# Editing a minibinder against the strands of a GIN domain

Exposed β-strands pose a chemical problem: their backbone groups need hydrogen-bond partners, while their side chains put hydrophobic and charged patches close together. The site here, on the putative auto-transporter adhesin head GIN domain-containing protein from Qipengyuania flava, consists of such strands and adjoining loops. All structures and binding effects below are computed, and none has been measured.

Target sequence: MGRRWRRSPLPGSARIEVTAPNVDAVTLAGSGTLGADGLNGDRTAATVAGSGRLELDRLSAGHFAATIAGSGDLVASGNARNARISIAGSGAIEARGLRLGNASLTIAGSGDARLSANGRVSANIAGSGSAEVMGTTDCQQTRTGSGRLTCSA

Starting binder: MKYRAIIEFKGRTYFLYANTAKELKEKIKDFFDRRGAKGIKINLAELRSNGDSLTSLREEVKV

Structure prediction before any mutation:
């Protein structure tokens, strides 16, 4: 089975697995860990507000919107034709397992992004954050501060 | 019912069912309240349903 739980919950904790029809948006507020398997739709969204960790597996989207506000992390795998990714603060996105077509990335602060895309990527980095994009060299950056966008084929 | 929660708590497995996301969240809250874990913050995602496919969401919380 495709569950992510390998062992019993730690003492003093509980595990909750929810099955729901066709979820197209997920928000993690606070400091916990939330996983989602099979988030799908023409438009899908994921938000990390706080210091928690959001893990998305088998994402399938036409347009994927990701927001990290704070210091939390988003890990994503699957596919999306287009993505809009925003990081405000010091959080990070690890999405080299997410096959993107085109992407628009905004980083305000010191956050970091790692993406895989085969189309055009535009990035606006205000602050000291960084972005690494694999799979394309069709990249444009607007920079205010010392942040960097690195793209490679 | 379209919504199901599986809760692993203190070595046991429980099943909760609901017709809406709001109802399910209320049932999860009541589950922990009745078992002395009041005020537990359950950070399940905002759920919006738009079709027939199924999504699973998983969370480990301190109690």
């Amino acid at each position: 089975m495709g569950r992510r739980w390998r062992r019993s919950p730690l003492p003093g904790s509980a595990r909750i697995e929810v099955t729901a029809p066709n979820v197209d948006a997920v928000t993690l507020a606070g400091s916990g860990t939330l996983g989602a398997d099979g988030l799908n739709g023409d438009r899908t969204a994921a938000t990390v507000a706080g210091s928690g960790r959001l893990e998305l597996d088998r994402l399938s989207a036409g347009h994927f919107a990701a927001t990290i506000a704070g210091s939390g992390d988003l890990v994503a795998s699957g596919n999306a034709r287009n993505a809009r990714i925003s990081i405000a603060g010091s959080g990070a996105i690890e999405a080299r397992g997410l096959r993107l077509g085109n992407a628009s990335l905004t980083i305000a602060g010191s956050g970091d992004a790692r993406l895989s895309a085969n189309g055009r990527v535009s990035a606006n980095i205000a602050g000291s954050g960084s972005a690494e994009v694999m799979g394309t060299t069709d990249c444009q950056q607007t920079r205010t501060g010392s942040g960097r966008l690195t793209c490679s084929a | 019912m379209k919504y199901r929660a599986i809760i692993e708590f203190k070595g046991r497995t429980y099943f909760l069912y609901a017709n809406t996301a709001k109802e399910l969240k209320e049932k999860i809250k009541d589950f922990f309240d009745r078992r002395g874990a009041k005020g537990i913050k359950i950070n399940l995602a905002e759920l919006r349903s738009n079709g027939d496919s199924l999504t699973s969401l998983r969370e480990e919380v301190k109690v």

At the start, binder strands 1 and 4 pair with the target's backbone, and helix 1 covers target A14, I16 and V18. Each mutant is compared with the parent sequence, the best design so far.

## I to P at position 6, E to D at position 8

This mutant is a poorer predicted binder and is dropped. Both strand 1 positions keep their backbone hydrogen bonds, to target E17 and R15 respectively, but binder K2 leaves target P21. Proline and aspartate generally suit strands poorly, which may be the cost.

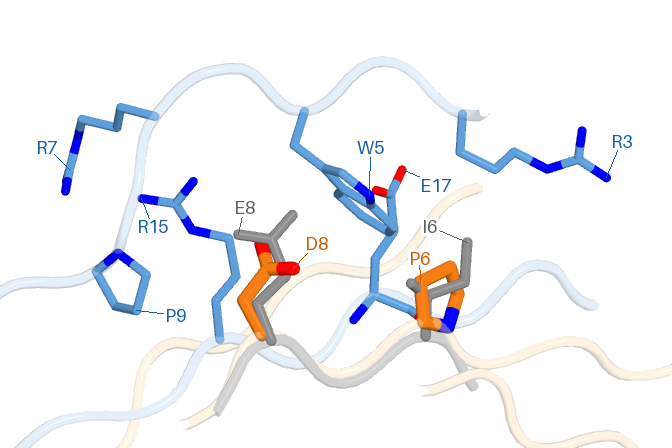
E to D at position 8 and I to P at position 6 near target R15 and E17, with old side chains gray, new ones orange and target residues blue. Here and below, any dashes link polar atoms that lie close in one sampled model; the text follows the consensus of the predictions, so the two can differ.

## N to Y at position 43, G to M at position 51

Predicted affinity decreases sharply, and the parent sequence stays. Binder loop residue N43 originally rests against target L28 and hydrogen-bonds to the target A29 backbone, while binder G51 grazes target P21 and N22. The mutant cannot be placed reliably, so its contacts offer no explanation.

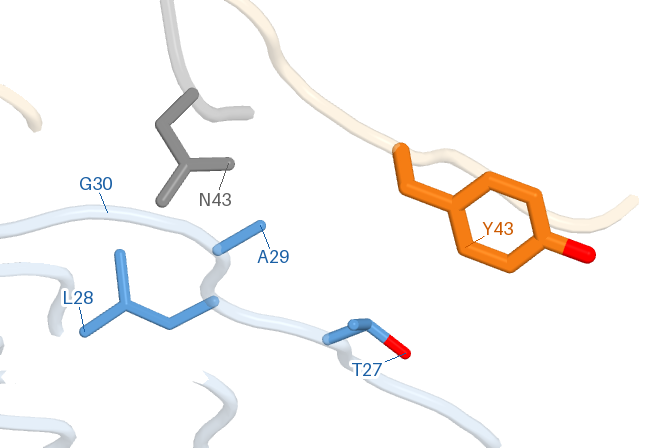
N to Y at position 43, overlaid on the earlier pose beside target L28 and A29.

## E to S at position 46, L to I at position 47, L to P at position 54

The calculation favors this mutant, which becomes the parent sequence. In binder strand 3, S46 touches the target only lightly, I47 keeps the contact with target V23, and binder R48 gains packing against target D24. In strand 4, proline gives up leucine's packing on target T19 and P21. These contacts do not clearly explain the gain.

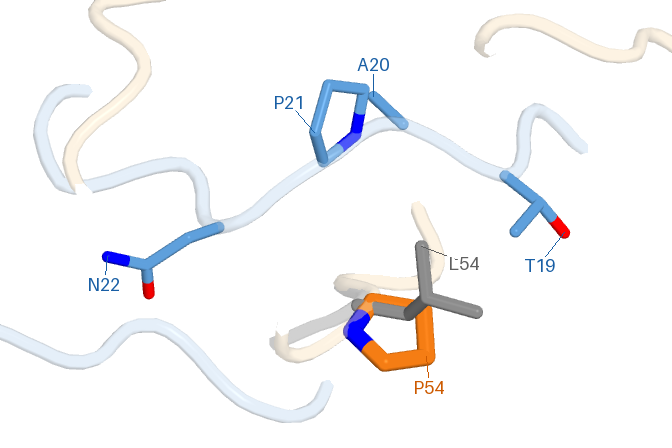
L to P at position 54, beside target T19 through N22.

## I to L at position 6, E to K at position 59

Predicted affinity decreases, so neither edit is kept. Both strand positions retain their backbone bonds, and binder K59 now lies against target L34, while binder N43 loses target L28. The cause is unclear from such small shifts.

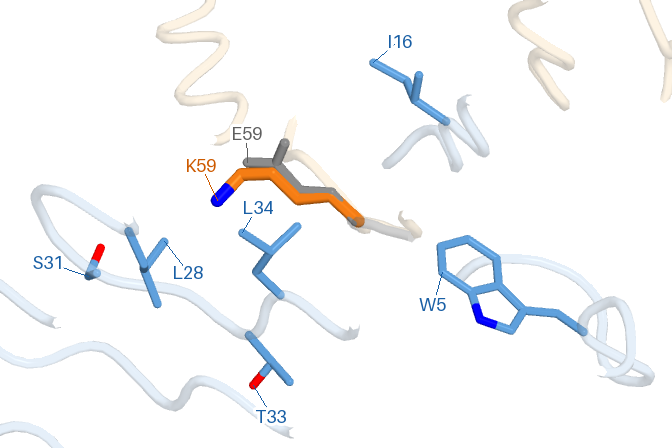
E to K at position 59, near target I16, L28 and L34.

## R to Y at position 58, E to W at position 60

This strand 4 pair is disfavored by the calculation and discarded. Binder R58 loses its salt bridges to target E55 and D57. Binder E60 loses its salt bridge to target R15 and its hydrogen bonds to target S13 and the L10 backbone. The aromatic rings find new packing, but it apparently cannot replace matched charges and polar bonds.

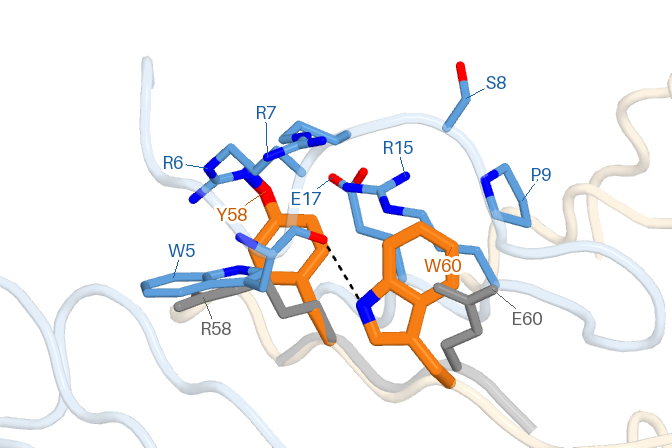
R to Y at position 58 and E to W at position 60, with target W5, P9, R15 and E17.

## N to M at position 43, S to P at position 53, E to M at position 60

The result is a poorer predicted binder, leaving the parent sequence unchanged. In the binder's loops, M43 adds packing on target G32 and L34, and P53 on target N22. Binder M60 touches target P9 and R15 but lacks glutamate's hydrogen bonds and salt bridge, a loss that plausibly outweighs the added packing.

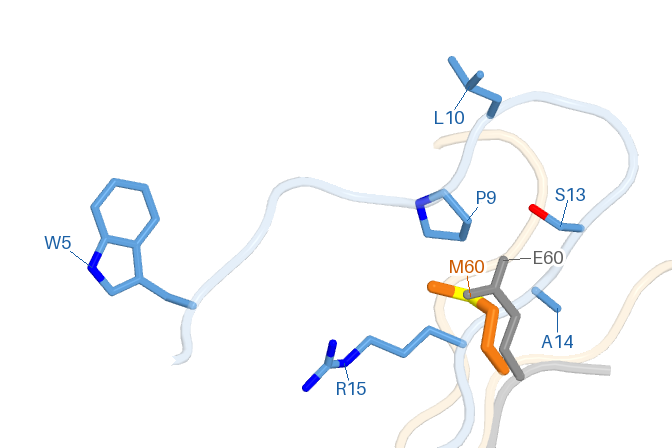
E to M at position 60, near target L10, S13 and R15.

## I to M at position 28, E to P at position 60

Predicted affinity decreases, and both edits are dropped. From helix 1, binder M28 reaches target V18 as well as I16, and strand 3 gains backbone bonds. Binder P60, however, only packs against target W5 and T33, again suggesting that glutamate's polar contacts matter.

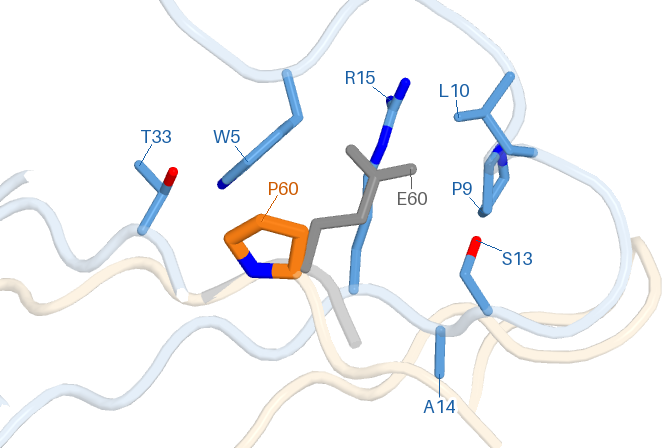
E to P at position 60, with target W5, S13, R15 and T33.

## I to M at position 7, V to T at position 61

The calculation disfavors this mutant, and it is set aside. Binder M7 in strand 1 gains packing on target I16. Binder T61 in strand 4 keeps its backbone bond to target A14, but both it and binder F9 stop packing there. Threonine's hydroxyl may suit this nonpolar patch less well than valine's methyl.

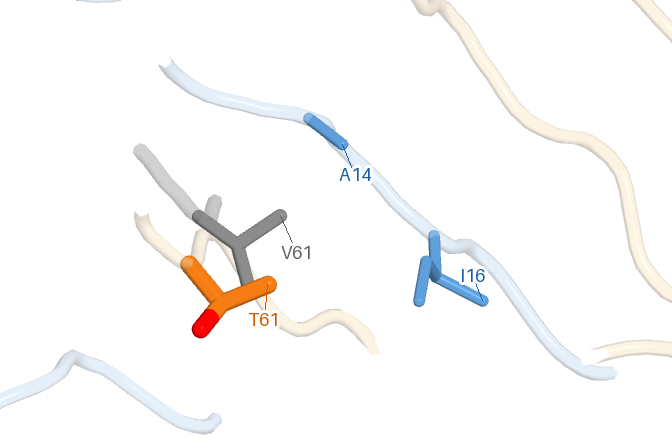
V to T at position 61, beside target A14 and I16.

## A to Y at position 37, S to H at position 56

This mutant is a better predicted binder, and both edits carry forward. Binder loop position 37 has no lasting target contact before or after. In strand 4, histidine trades serine's hydrogen bond to target E17 for both a hydrogen bond and packing with target T19. That dual role is a plausible source of the gain, though neither edit is tested alone.

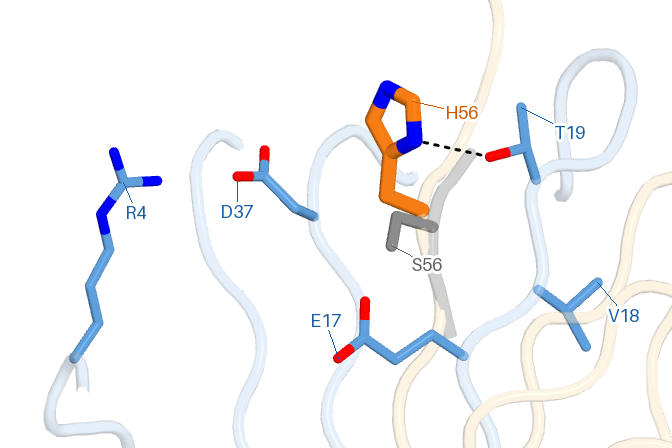
S to H at position 56, near target E17, T19 and D37.

## K to R at position 2, I to V at position 47

Predicted affinity is essentially unchanged, so the parent sequence stays. Binder R2 lies against target P21 as lysine does. The shorter binder V47 loses its packing on target V23, a loss that is either cheap or offset by the other edit.

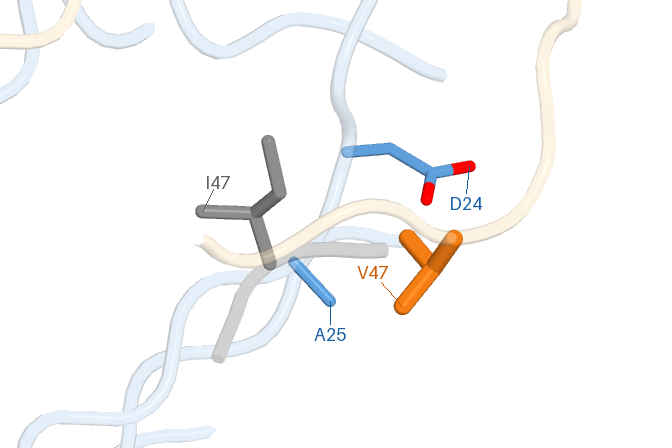
I to V at position 47 near target D24 and A25, with the old binder overlaid on the new pose.

## L to F at position 44, A to G at position 45

Predicted affinity increases, and both loop edits enter the parent sequence. Binder F44 keeps leucine's contact with target V18 and also reaches target L34, while binder G45 merely brushes target T27. The larger ring may fill this hydrophobic patch better, perhaps helped by glycine's flexibility.

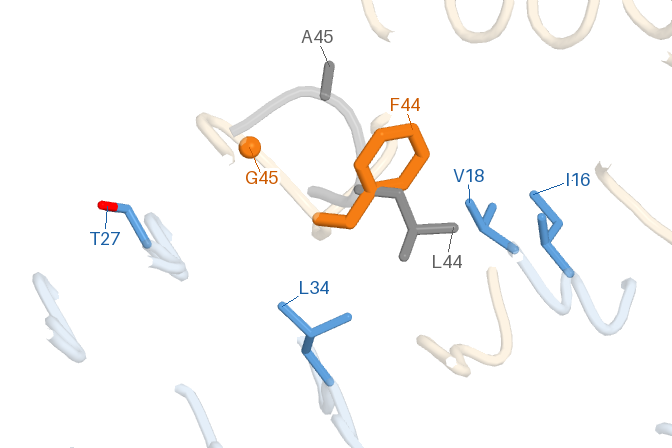
L to F at position 44 and A to G at position 45, with target V18, T27 and L34.

## N to S at position 43, T to N at position 55

These edits give a poorer predicted binder and are not kept. Binder S43 exchanges packing on target L28 for a backbone bond to target A29. In strand 4, binder N55 adds hydrogen bonds to the target backbone but loses packing on target G38 and L39. Extra hydrogen bonds need not help, since polar groups must shed water to form them.

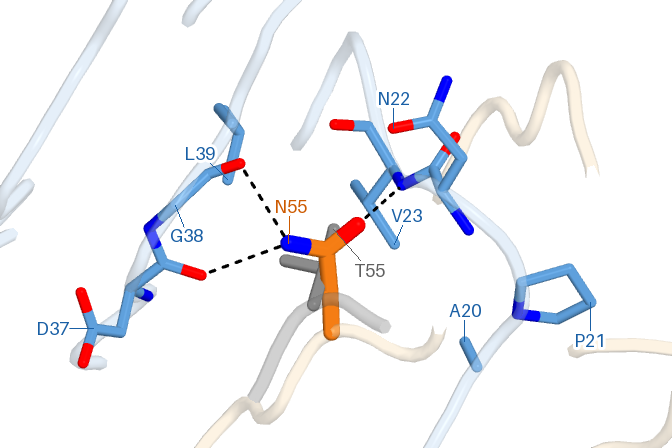
T to N at position 55, among target N22, V23, G38 and L39.

## K to S at position 41, H to W at position 56, E to F at position 59

The combination is disfavored by the calculation and dropped. Binder loop position 41 still makes no steady contact, and binder F59 keeps glutamate's contacts. Binder W56 packs more widely but loses the hydrogen bond to target T19, while binder F44 loses target L34. Either loss could contribute.

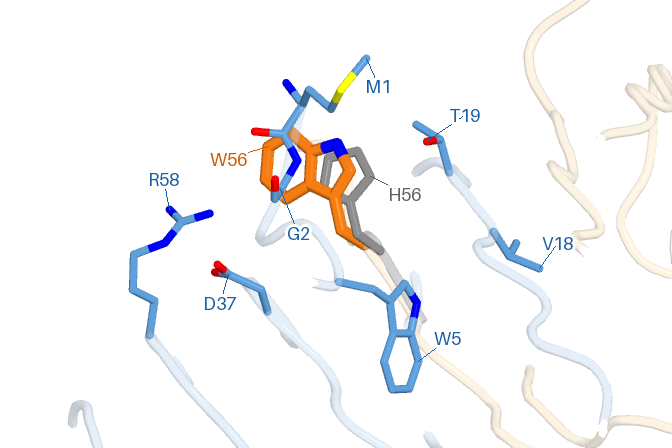
H to W at position 56, near target M1, T19 and D37.

## R to L at position 4, L to A at position 24, R to N at position 58

Predicted affinity decreases, and the parent sequence stands. Backbone bonds survive at binder positions 4 and 58, but neutral N58 cannot form salt bridges with target E55 and D57. Binder A24 in helix 1 no longer reaches target V18. Lost charge pairing and lost hydrophobic cover are both plausible causes.

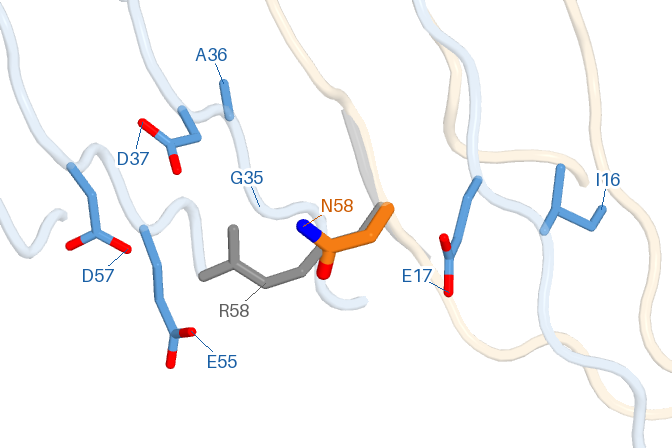
R to N at position 58, with target G35, E55 and D57.

## S to T at position 49, S to K at position 53

A better predicted binder results and becomes the parent sequence. In strand 3, binder T49 gives up serine's hydrogen bond to the target P21 backbone but extends its packing to target V23. Binder loop residue K53 keeps its backbone bond to target N22 and adds packing there. Closer packing may explain the gain, although binder P53 makes the same contact in a disfavored mutant.

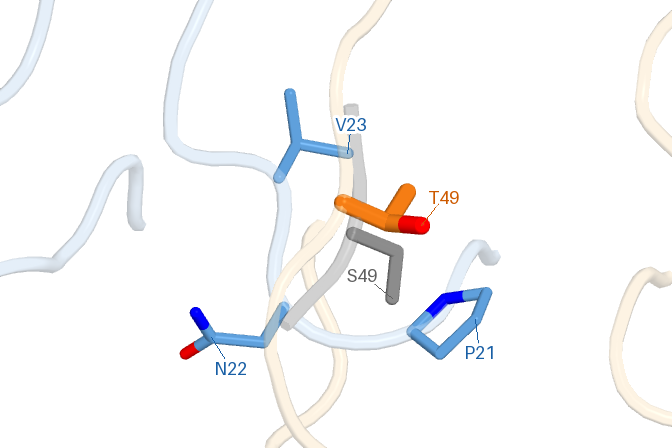
S to T at position 49, beside target P21, N22 and V23.

## E to N at position 8, N to T at position 43

This mutant is strongly disfavored by the calculation and discarded. Binder N8 keeps its backbone bond to target R15 but loses the salt bridge there and the packing on target P9. Binder T43 only skims target L28. Both losses may matter, and their shares cannot be separated.

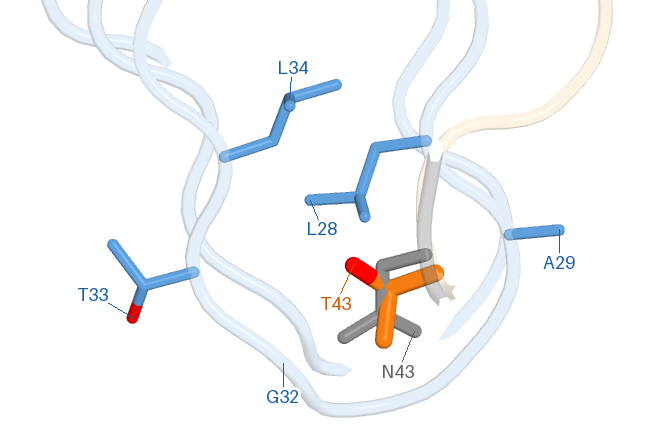
N to T at position 43, near target L28, A29 and G32.

## The final design

The best design is the mutant that introduces binder T49 and K53, and it also carries Y37, F44, G45, S46, I47, P54 and H56. It is a far better predicted binder than the start, with a confidently modelled interface.

Final sequence: MKYRAIIEFKGRTYFLYANTAKELKEKIKDFFDRRGYKGIKINFGSIRTNGDKPTHLREEVKV

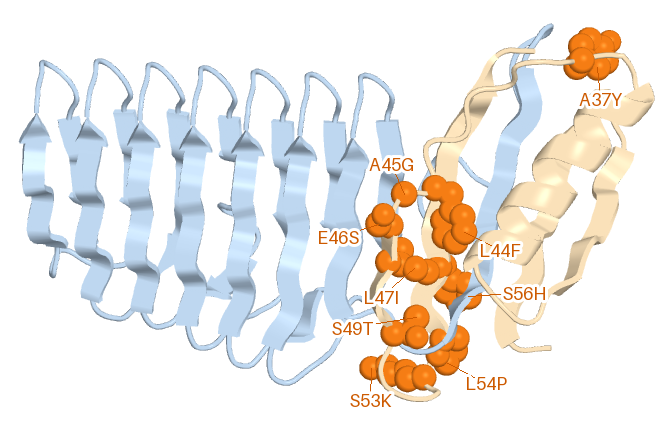
The final complex, with the target pale blue, the binder pale orange and side chains that differ from the start as orange spheres.

## What this target wants from a binder

The predictions favor backbone pairing through binder strands 1, 3 and 4, supported by matched polar side chains. These include arginine at binder position 58 for target E55 and D57, glutamate at 8 for target R15, and glutamate at 60 for target S13 and the L10 backbone. Histidine at 56 suits target T19.

They also favor nonpolar cover over target A14, I16 and V18, supplied by binder L24, I28, F44 and V61, and threonines at binder positions 49 and 55 against target V23.

The calculation argues against trading the charges at binder positions 58 and 60 for bulk, or making the nonpolar cover smaller or more polar. Every mutant replacing binder N43 is also disfavored. Because all edits come in combinations, these preferences for individual positions remain inferences.